The target is a DUF6922 domain-containing protein from Flavobacteriaceae. The sequence used, which may be one domain of the protein, is: MSKKKLHENHLNPTTFWDVDLNLLDSSKDRDFIIVRVLERGTDAEIQYIETAYSQQEIIASLESTKGVSKKTLNFYKTISL

The site has two parts. Target residues L38 to E50 include the acidic E39, D43 and E50, while K71 to L81 offer a more hydrophobic surface around F75 and I79.

The starting design is a 70-residue minibinder: PSLLERKLRKLMKIKKLESEDWKPKINAAYRRIRKIEKEGGKERAIKLAIDIIILLGPDFSEKQLEEIFN

The two are predicted to dock like this:
């Protein structure tokens, strides 16, 4: 099954209004997808991210992305233990 | 939901910590607490509940929260 089909079922165009979801690559665009969902996503999208990526990958993406709020980063670090 | 989760949810409501833009993140915390409790880590789950409340900003001491959640 293609990666395109998997995230099309789980991600909403309203969360990703500025790109074409069909063109996102879950590997190449990983940091963008993770951070956008954790900052702006629905509960269902956050659940998907938690199943699709490890907690270490999620924290790494948050730490490596400029503009992530300290509150968001600290909150997710806290719940990831 | 467990007694710990019910206490945490009540405190979140009383202190108005579940803003609309934060609700999905707070729901992730509830899911994490449930998972820890299912794995038998009750002490870890209580610690997590305390840490979440302190991070979100109300004027509780860690000792007060330990009394609430234990």
């Amino acid at each position: 099954m293609s990666k395109k089909k998997l995230h099309e079922n789980h991600l909403n165009p309203t969360t990703f209004w500025d790109v074409d979801l069909n063109l996102l690559d879950s590997s190449k665009d990983r940091d963008f997808i993770i951070v956008r969902v954790l900052e702006r996503g629905t509960d269902a999208e956050i659940q998907y991210i938690e199943t699709a990526y490890s907690q270490q990958e999620i924290i790494a993406s948050l730490e490596s992305t400029k503009g992530v709020s300290k509150k968001t980063l600290n909150f997710y670090k806290t719940i990831s233990l | 939901p467990s007694l710990l989760e019910r206490k945490l949810r009540k405190l979140m409501k009383i202190k108005k910590l579940e803003s609309e833009d934060w609700k999905p993140k707070i729901n992730a915390a509830y899911r994490r607490i449930r998972k820890i409790e299912k794995e038998g880590g009750k002490e870890r789950a209580i610690k997590l509940a305390i840490d979440i409340i302190i991070l979100l900003g109300p004027d509780f001491s860690e000792k007060q929260l330990e009394e609430i959640f234990n």

Its helix 2 spans both parts of the site, and its helix 3 lies against the hydrophobic part. All structures and effects on binding described here are computational predictions, not laboratory measurements. Each mutant is made from, and compared with, the best design so far, called the reference. Mutations are always in the binder.

The first mutant is A29G+L55V. A29, in helix 2, rests against target F75, and L55, in helix 3, against target N74 and F75. The modelled interface improves, and the mutant becomes the reference. G29 only grazes target F75 and I79, V55 keeps the leucine's partners and adds target T78, and binder I52 now reaches F75. The smaller residues may let both helices settle more closely, although this mutant does not separate their contributions.

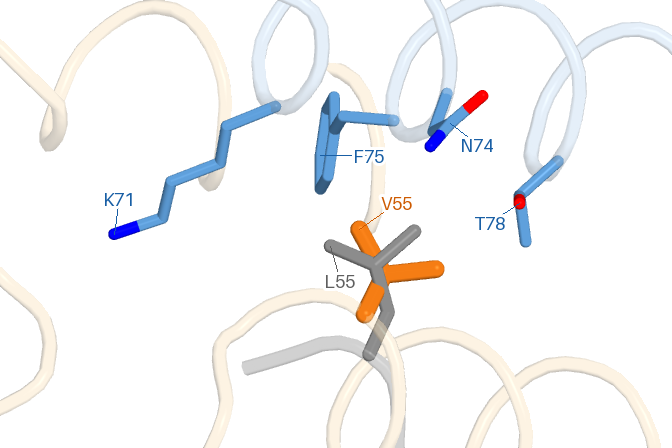
L55V beside target K71, N74, F75 and T78, with the old side chain in gray, the new one in orange and target residues in blue. Each close-up shows one of several predicted models, with close polar atoms joined by dashes; the text goes by what most predictions agree on, which may be fewer bonds.

R31N+V55D involves both parts of the site. R31, in helix 2, forms salt bridges with target D43 and E50 and lies against Q47, while V55 touches target N74, F75 and T78. The modelled interface deteriorates sharply. The binder cannot be placed reliably, so no new contacts can be described. Removing the salt bridges and pressing a carboxylate against an aromatic ring are both plausible causes.

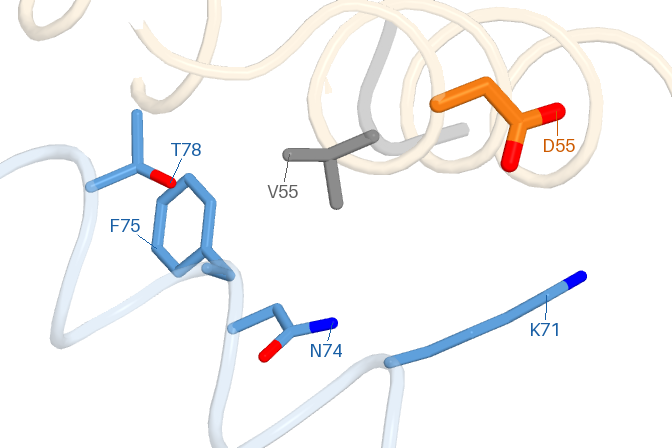
V55D with target K71, N74, F75 and T78.

In K25R+L48I, the original helix 2 lysine hydrogen-bonds to the backbone of target L38 and touches F75, and the helix 3 leucine contacts target T78 and I79. The modelled interface deteriorates, and the reference stands. R25 lies against target Y76 instead, and I48 retains only I79. New contacts from binder R44, D51 and L56 apparently do not compensate, suggesting that shape matters even when charge and hydrophobicity are conserved.

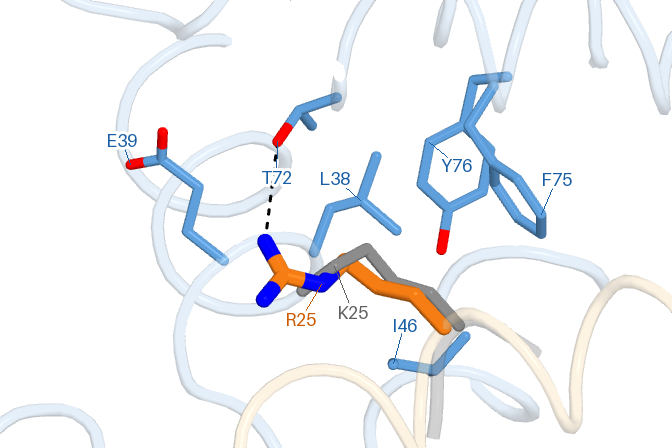
K25R among target L38, E39, F75 and Y76.

N27A+R32K, both in helix 2, replaces an asparagine that touches target D43 and an arginine that both contacts target I79 and hydrogen-bonds to its backbone. Here the modelled interface improves, and both mutations are carried forward. A27 makes only marginal contact with D43, and K32 preserves the backbone bond to I79. These contacts do not explain the gain.

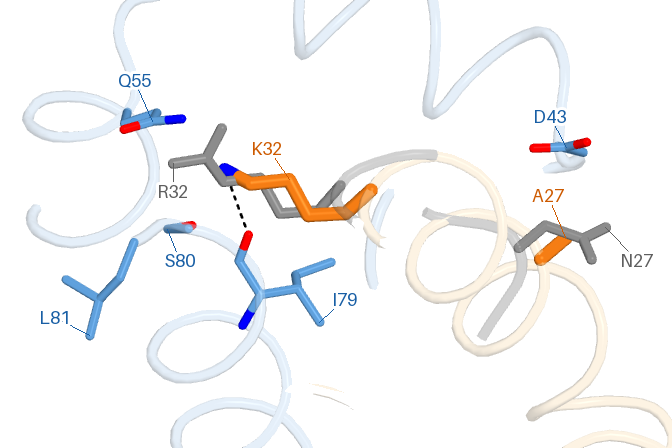
R32K and N27A with target D43, I79, S80 and L81.

K25A+R31Y substitutes two basic residues, the lysine that meets target L38 and F75 and the arginine paired with target D43 and E50. A large deterioration of the modelled interface follows, leaving the binder's position uncertain. Alanine is probably too short to reach the lysine's partners, and tyrosine cannot form salt bridges. Together they also take two positive charges away from an acidic surface.

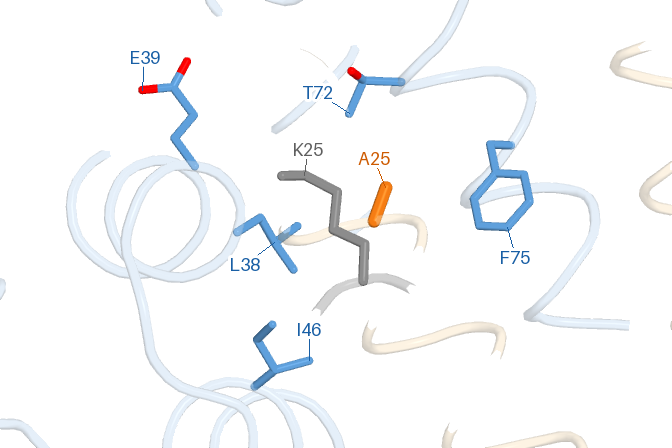
K25A near target L38, E39 and F75.

I26L changes a helix 2 residue that only brushes target F75. The modelled interface improves, making this mutant the reference. L26 is just as peripheral, but nearby contacts rearrange. Binder K32 exchanges its bond to the target I79 backbone for one to S80, packs against I79 and gains a salt bridge with target E50. Binder K25 releases the backbone of target L38 and, in the new reference, bonds to that of E39. Leucine suits a helix better than β-branched isoleucine does, so it may act indirectly by adjusting how helix 2 sits.

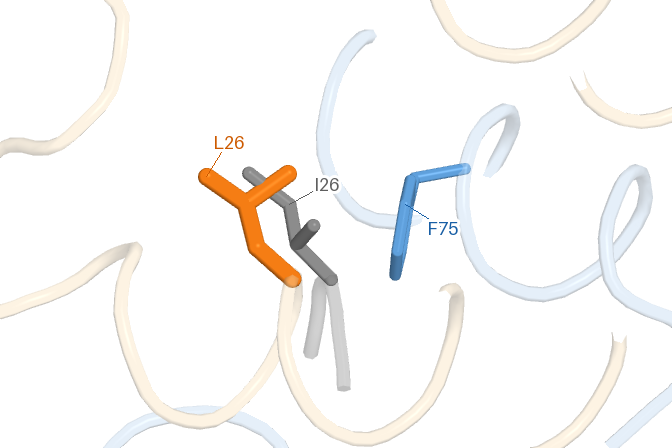
I26L next to target F75.

Both lysines are exchanged in K25I+K32L. Besides its bond to target E39, K25 lies along target F75 and Y76, while K32 links target E50 with I79, S80 and L81. The modelled interface deteriorates greatly, and no dependable arrangement emerges. Each lysine combines a hydrocarbon stem that packs with a charged tip that bonds, and the shorter aliphatic residues can presumably imitate only the stem.

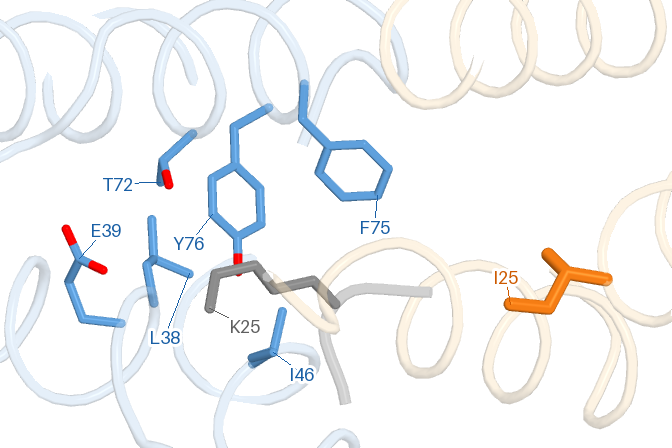
K25I laid onto the reference pose, with target L38, E39, F75 and Y76.

W22E+A27R replaces the helix 2 tryptophan that covers target K71, T72 and F75, along with the alanine that now sits against target D43. The result is a severe deterioration of the modelled interface, with no well-defined complex. Each new residue could in principle pair with an opposite charge nearby, but that may be a poor exchange for the broad indole ring. The arginine could also be too bulky for its position.

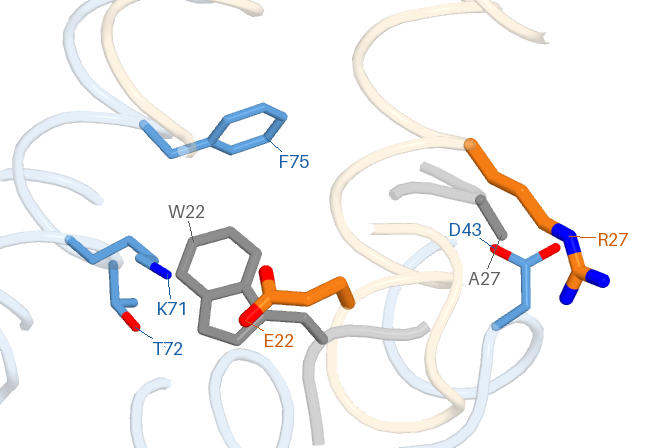
W22E and A27R with target D43, K71, T72 and F75.

In P24A+L56E, the original proline touches target T42 from early in helix 2, and the leucine touches target K71 from helix 3. The modelled interface deteriorates so far that its contacts cannot be assigned. The rigid proline ring may help shape this end of its helix. Glutamate, despite the neighbouring lysine, may be costly to strip of water at the edge of a hydrophobic patch.

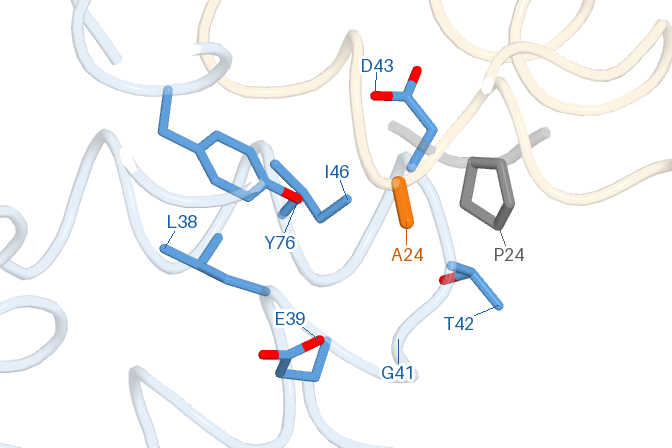
P24A superimposed on the reference pose, near target G41, T42, D43 and I46.

Y30I+K32R combines a helix 2 position that has no persistent target contact with the lysine that engages target E50, I79, S80 and L81. The modelled interface deteriorates markedly. I30 likewise finds no steady partner, and R32 bonds to the backbone of target I79 and L81 without bridging to E50. Binder A27 and V55 also lose contact with target D43 and T78, respectively. Arginine seems drawn to the backbone over the acid, although an effect of Y30I on the binder's fold cannot be excluded.

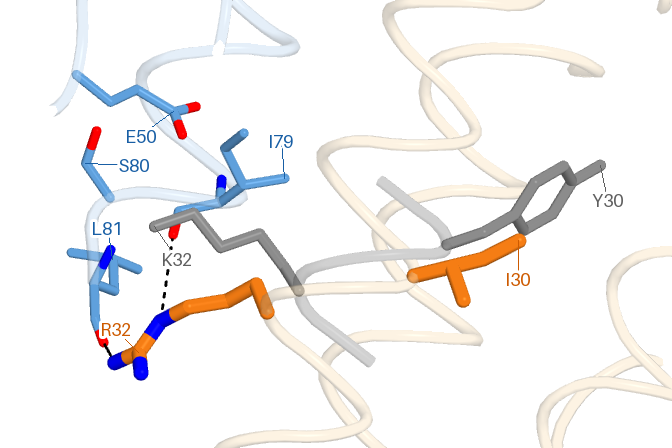
K32R and Y30I with target E50, I79, S80 and L81.

A27Q+D51L alters the alanine beside target D43 and a helix 3 aspartate that just reaches target T78. With this pair the modelled interface deteriorates steeply, and the binder has no reliable placement. The modest original contacts do not account for so large an effect, though crowding by glutamine is one possibility.

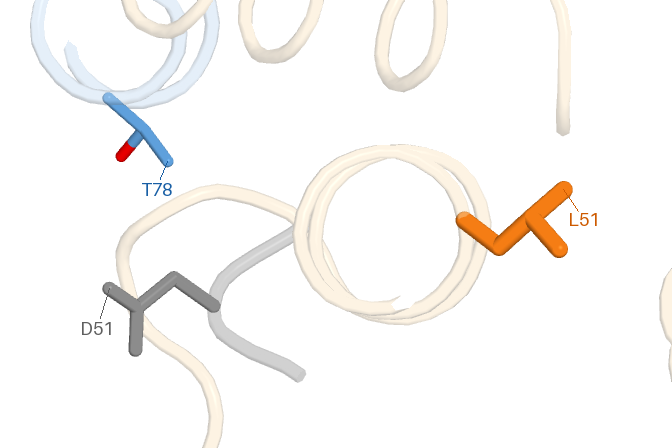
D51L laid onto the reference pose, beside target T78.

W22D+K25M changes the tryptophan on target K71, T72 and F75 and the lysine that spans target E39, F75 and Y76. The modelled interface deteriorates substantially. D22 forms a salt bridge with target K71, and M25 lies against K71, F75 and Y76 with no backbone bond. Binder P24 shifts from target T42 to I46, and binder K32 loses target E50 and S80. The new ion pair apparently cannot make up for the missing aromatic packing and polar contacts.

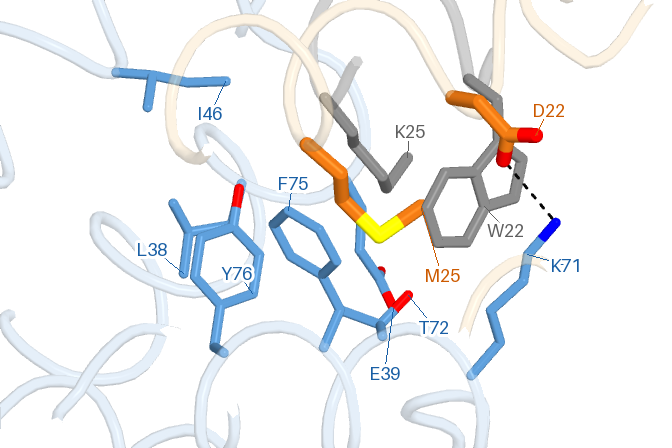
K25M and W22D with target E39, K71, T72, F75 and Y76.

P24V+A28G concerns two helix 2 residues facing adjacent target positions: the proline rests on T42, and the alanine's backbone hydrogen-bonds to D43. Deterioration of the modelled interface is pronounced, and the geometry of the complex is unresolved. Glycine retains the atoms needed for that bond, but both it and valine are unfavourable in helices, so the segment may lose its shape.

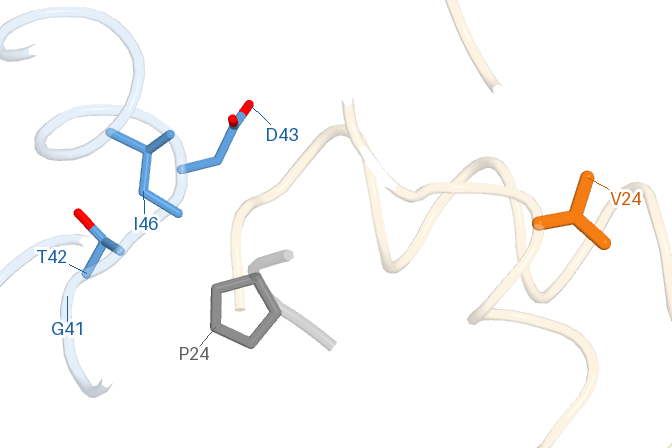
P24V superimposed on the reference pose, with target G41, T42, D43 and I46.

The single mutation R31E reverses the charge of the residue that bridges target D43 and E50 and touches Q47. The modelled interface deteriorates drastically, with no trustworthy placement of the binder. Repulsion among the carboxylates is the likely cause. This result isolates position 31 and suggests that losing the arginine also contributes to the outcomes of the mutants containing R31N and R31Y.

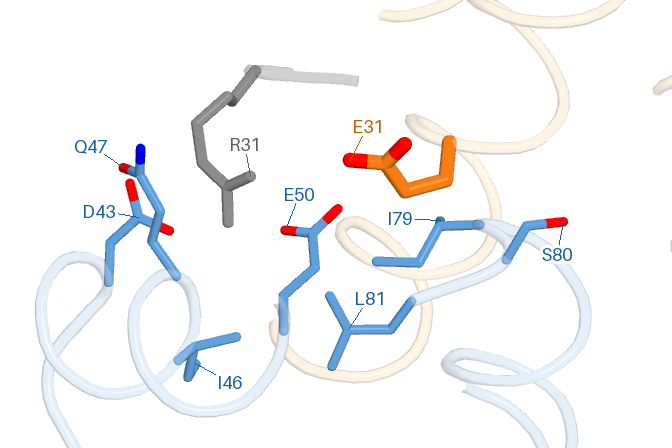
R31E facing target D43, I46, Q47 and E50.

G29A restores the starting residue where glycine lightly touches target F75 and I79. The modelled interface deteriorates strongly. A29 presses on F75, binder K25 returns to the target L38 backbone, and binder K32 loses its contacts with target E50, I79 and S80. A single methyl group may be enough to hold helix 2 out of position, so an added hydrophobic contact need not be a gain.

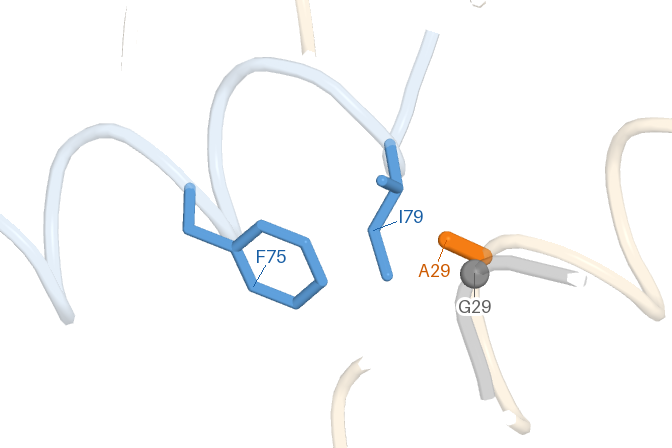
G29A against target F75 and I79.

L48F+V55L enlarges two helix 3 residues, the leucine on target T78 and I79 and the valine on target N74, F75 and T78. The modelled interface deteriorates by a wide margin. F48 keeps the same partners, whereas L55 loses T78. Binder K32 gives up target E50 and S80 for backbone bonds to I79 and L81. Extra bulk on helix 3 may therefore displace helix 2 as well, though either mutation could be responsible.

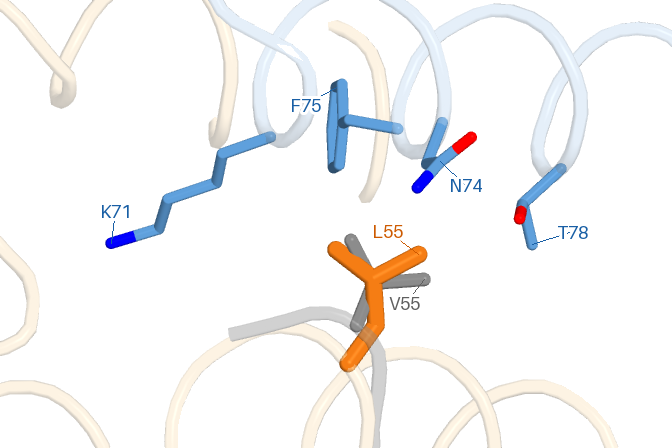
V55L with target K71, N74, F75 and T78.

In P24L+D51N, the residues replaced are the proline on target T42 and the aspartate at the edge of target T78. A major deterioration of the modelled interface results. L24 only skims target G41, T42, D43 and I46, and N51 remains marginal. Binder K25 loses its bond to target E39, A27 its contact with D43, and K32 its salt bridge with E50. This pattern suggests that helix 2 loosens from the acidic part of the site.

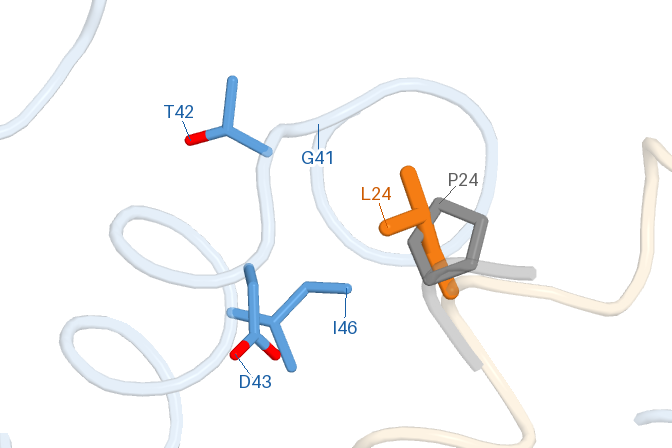
P24L near target G41, T42, D43 and I46.

K32H+D51T exchanges the lysine between target E50 and the I79 to L81 stretch, together with the aspartate near target T78. The modelled interface deteriorates considerably. H32 touches and hydrogen-bonds to both E50 and I79, the latter through its backbone. T51 settles against T78, while binder V55 loses that contact. A mostly neutral histidine is probably a weak substitute for a charged lysine, although the threonine may also contribute.

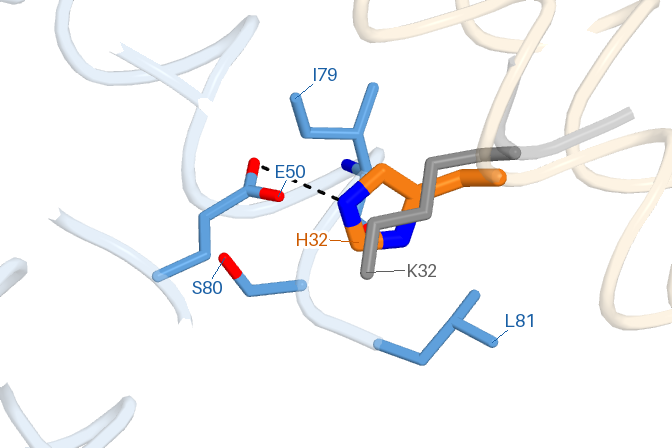
K32H with target E50, I79, S80 and L81.

The best design overall carries I26L+N27A+A29G+R32K+L55V. Its modelled interface is greatly improved over that of the starting design and is predicted with confidence. Its sequence is: PSLLERKLRKLMKIKKLESEDWKPKLAAGYRKIRKIEKEGGKERAIKLAIDIIIVLGPDFSEKQLEEIFN

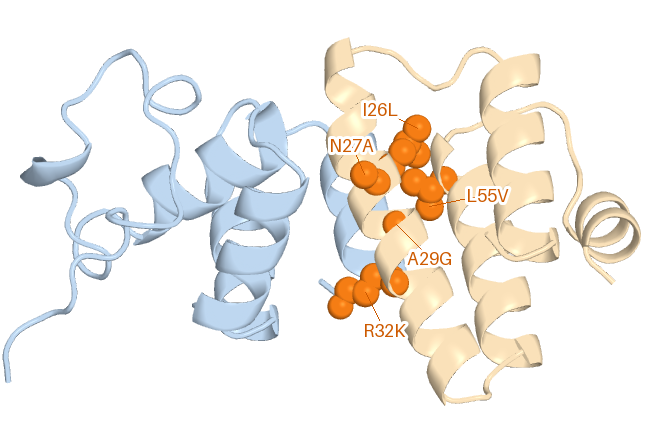
The whole final complex, with the target in pale blue, the binder in pale orange and side chains that differ from the start as orange spheres.

At the acidic part of this target, the predictions favor long, positively charged side chains. Binder R31 pairs with target D43 and E50, K32 joins target E50 to the S80 backbone, and K25 bonds to the target E39 backbone while lying on F75 and Y76. Mutants with arginine in place of either lysine fare worse, though each carries a second mutation. Loss of the salt bridge between binder K32 and target E50 recurs in poorer mutants, even when the mutations lie elsewhere. Nearby, the preferred binder residues are compact: P24, A27 and A28.

Around target F75 and I79, the predictions favor a large aromatic residue at binder position 22 and aliphatic packing from L48, I52, V55 and L56, with glycine at 29 and leucine at 26 apparently helping helix 2 to seat. The clearest things to avoid, each shown by a single mutation, are a negative charge at 31 and even a methyl group at 29. The paired mutations argue, less directly, against acidic residues at 22, 55 and 56, extra bulk at 27, 48 and 55, and replacement of the proline at 24.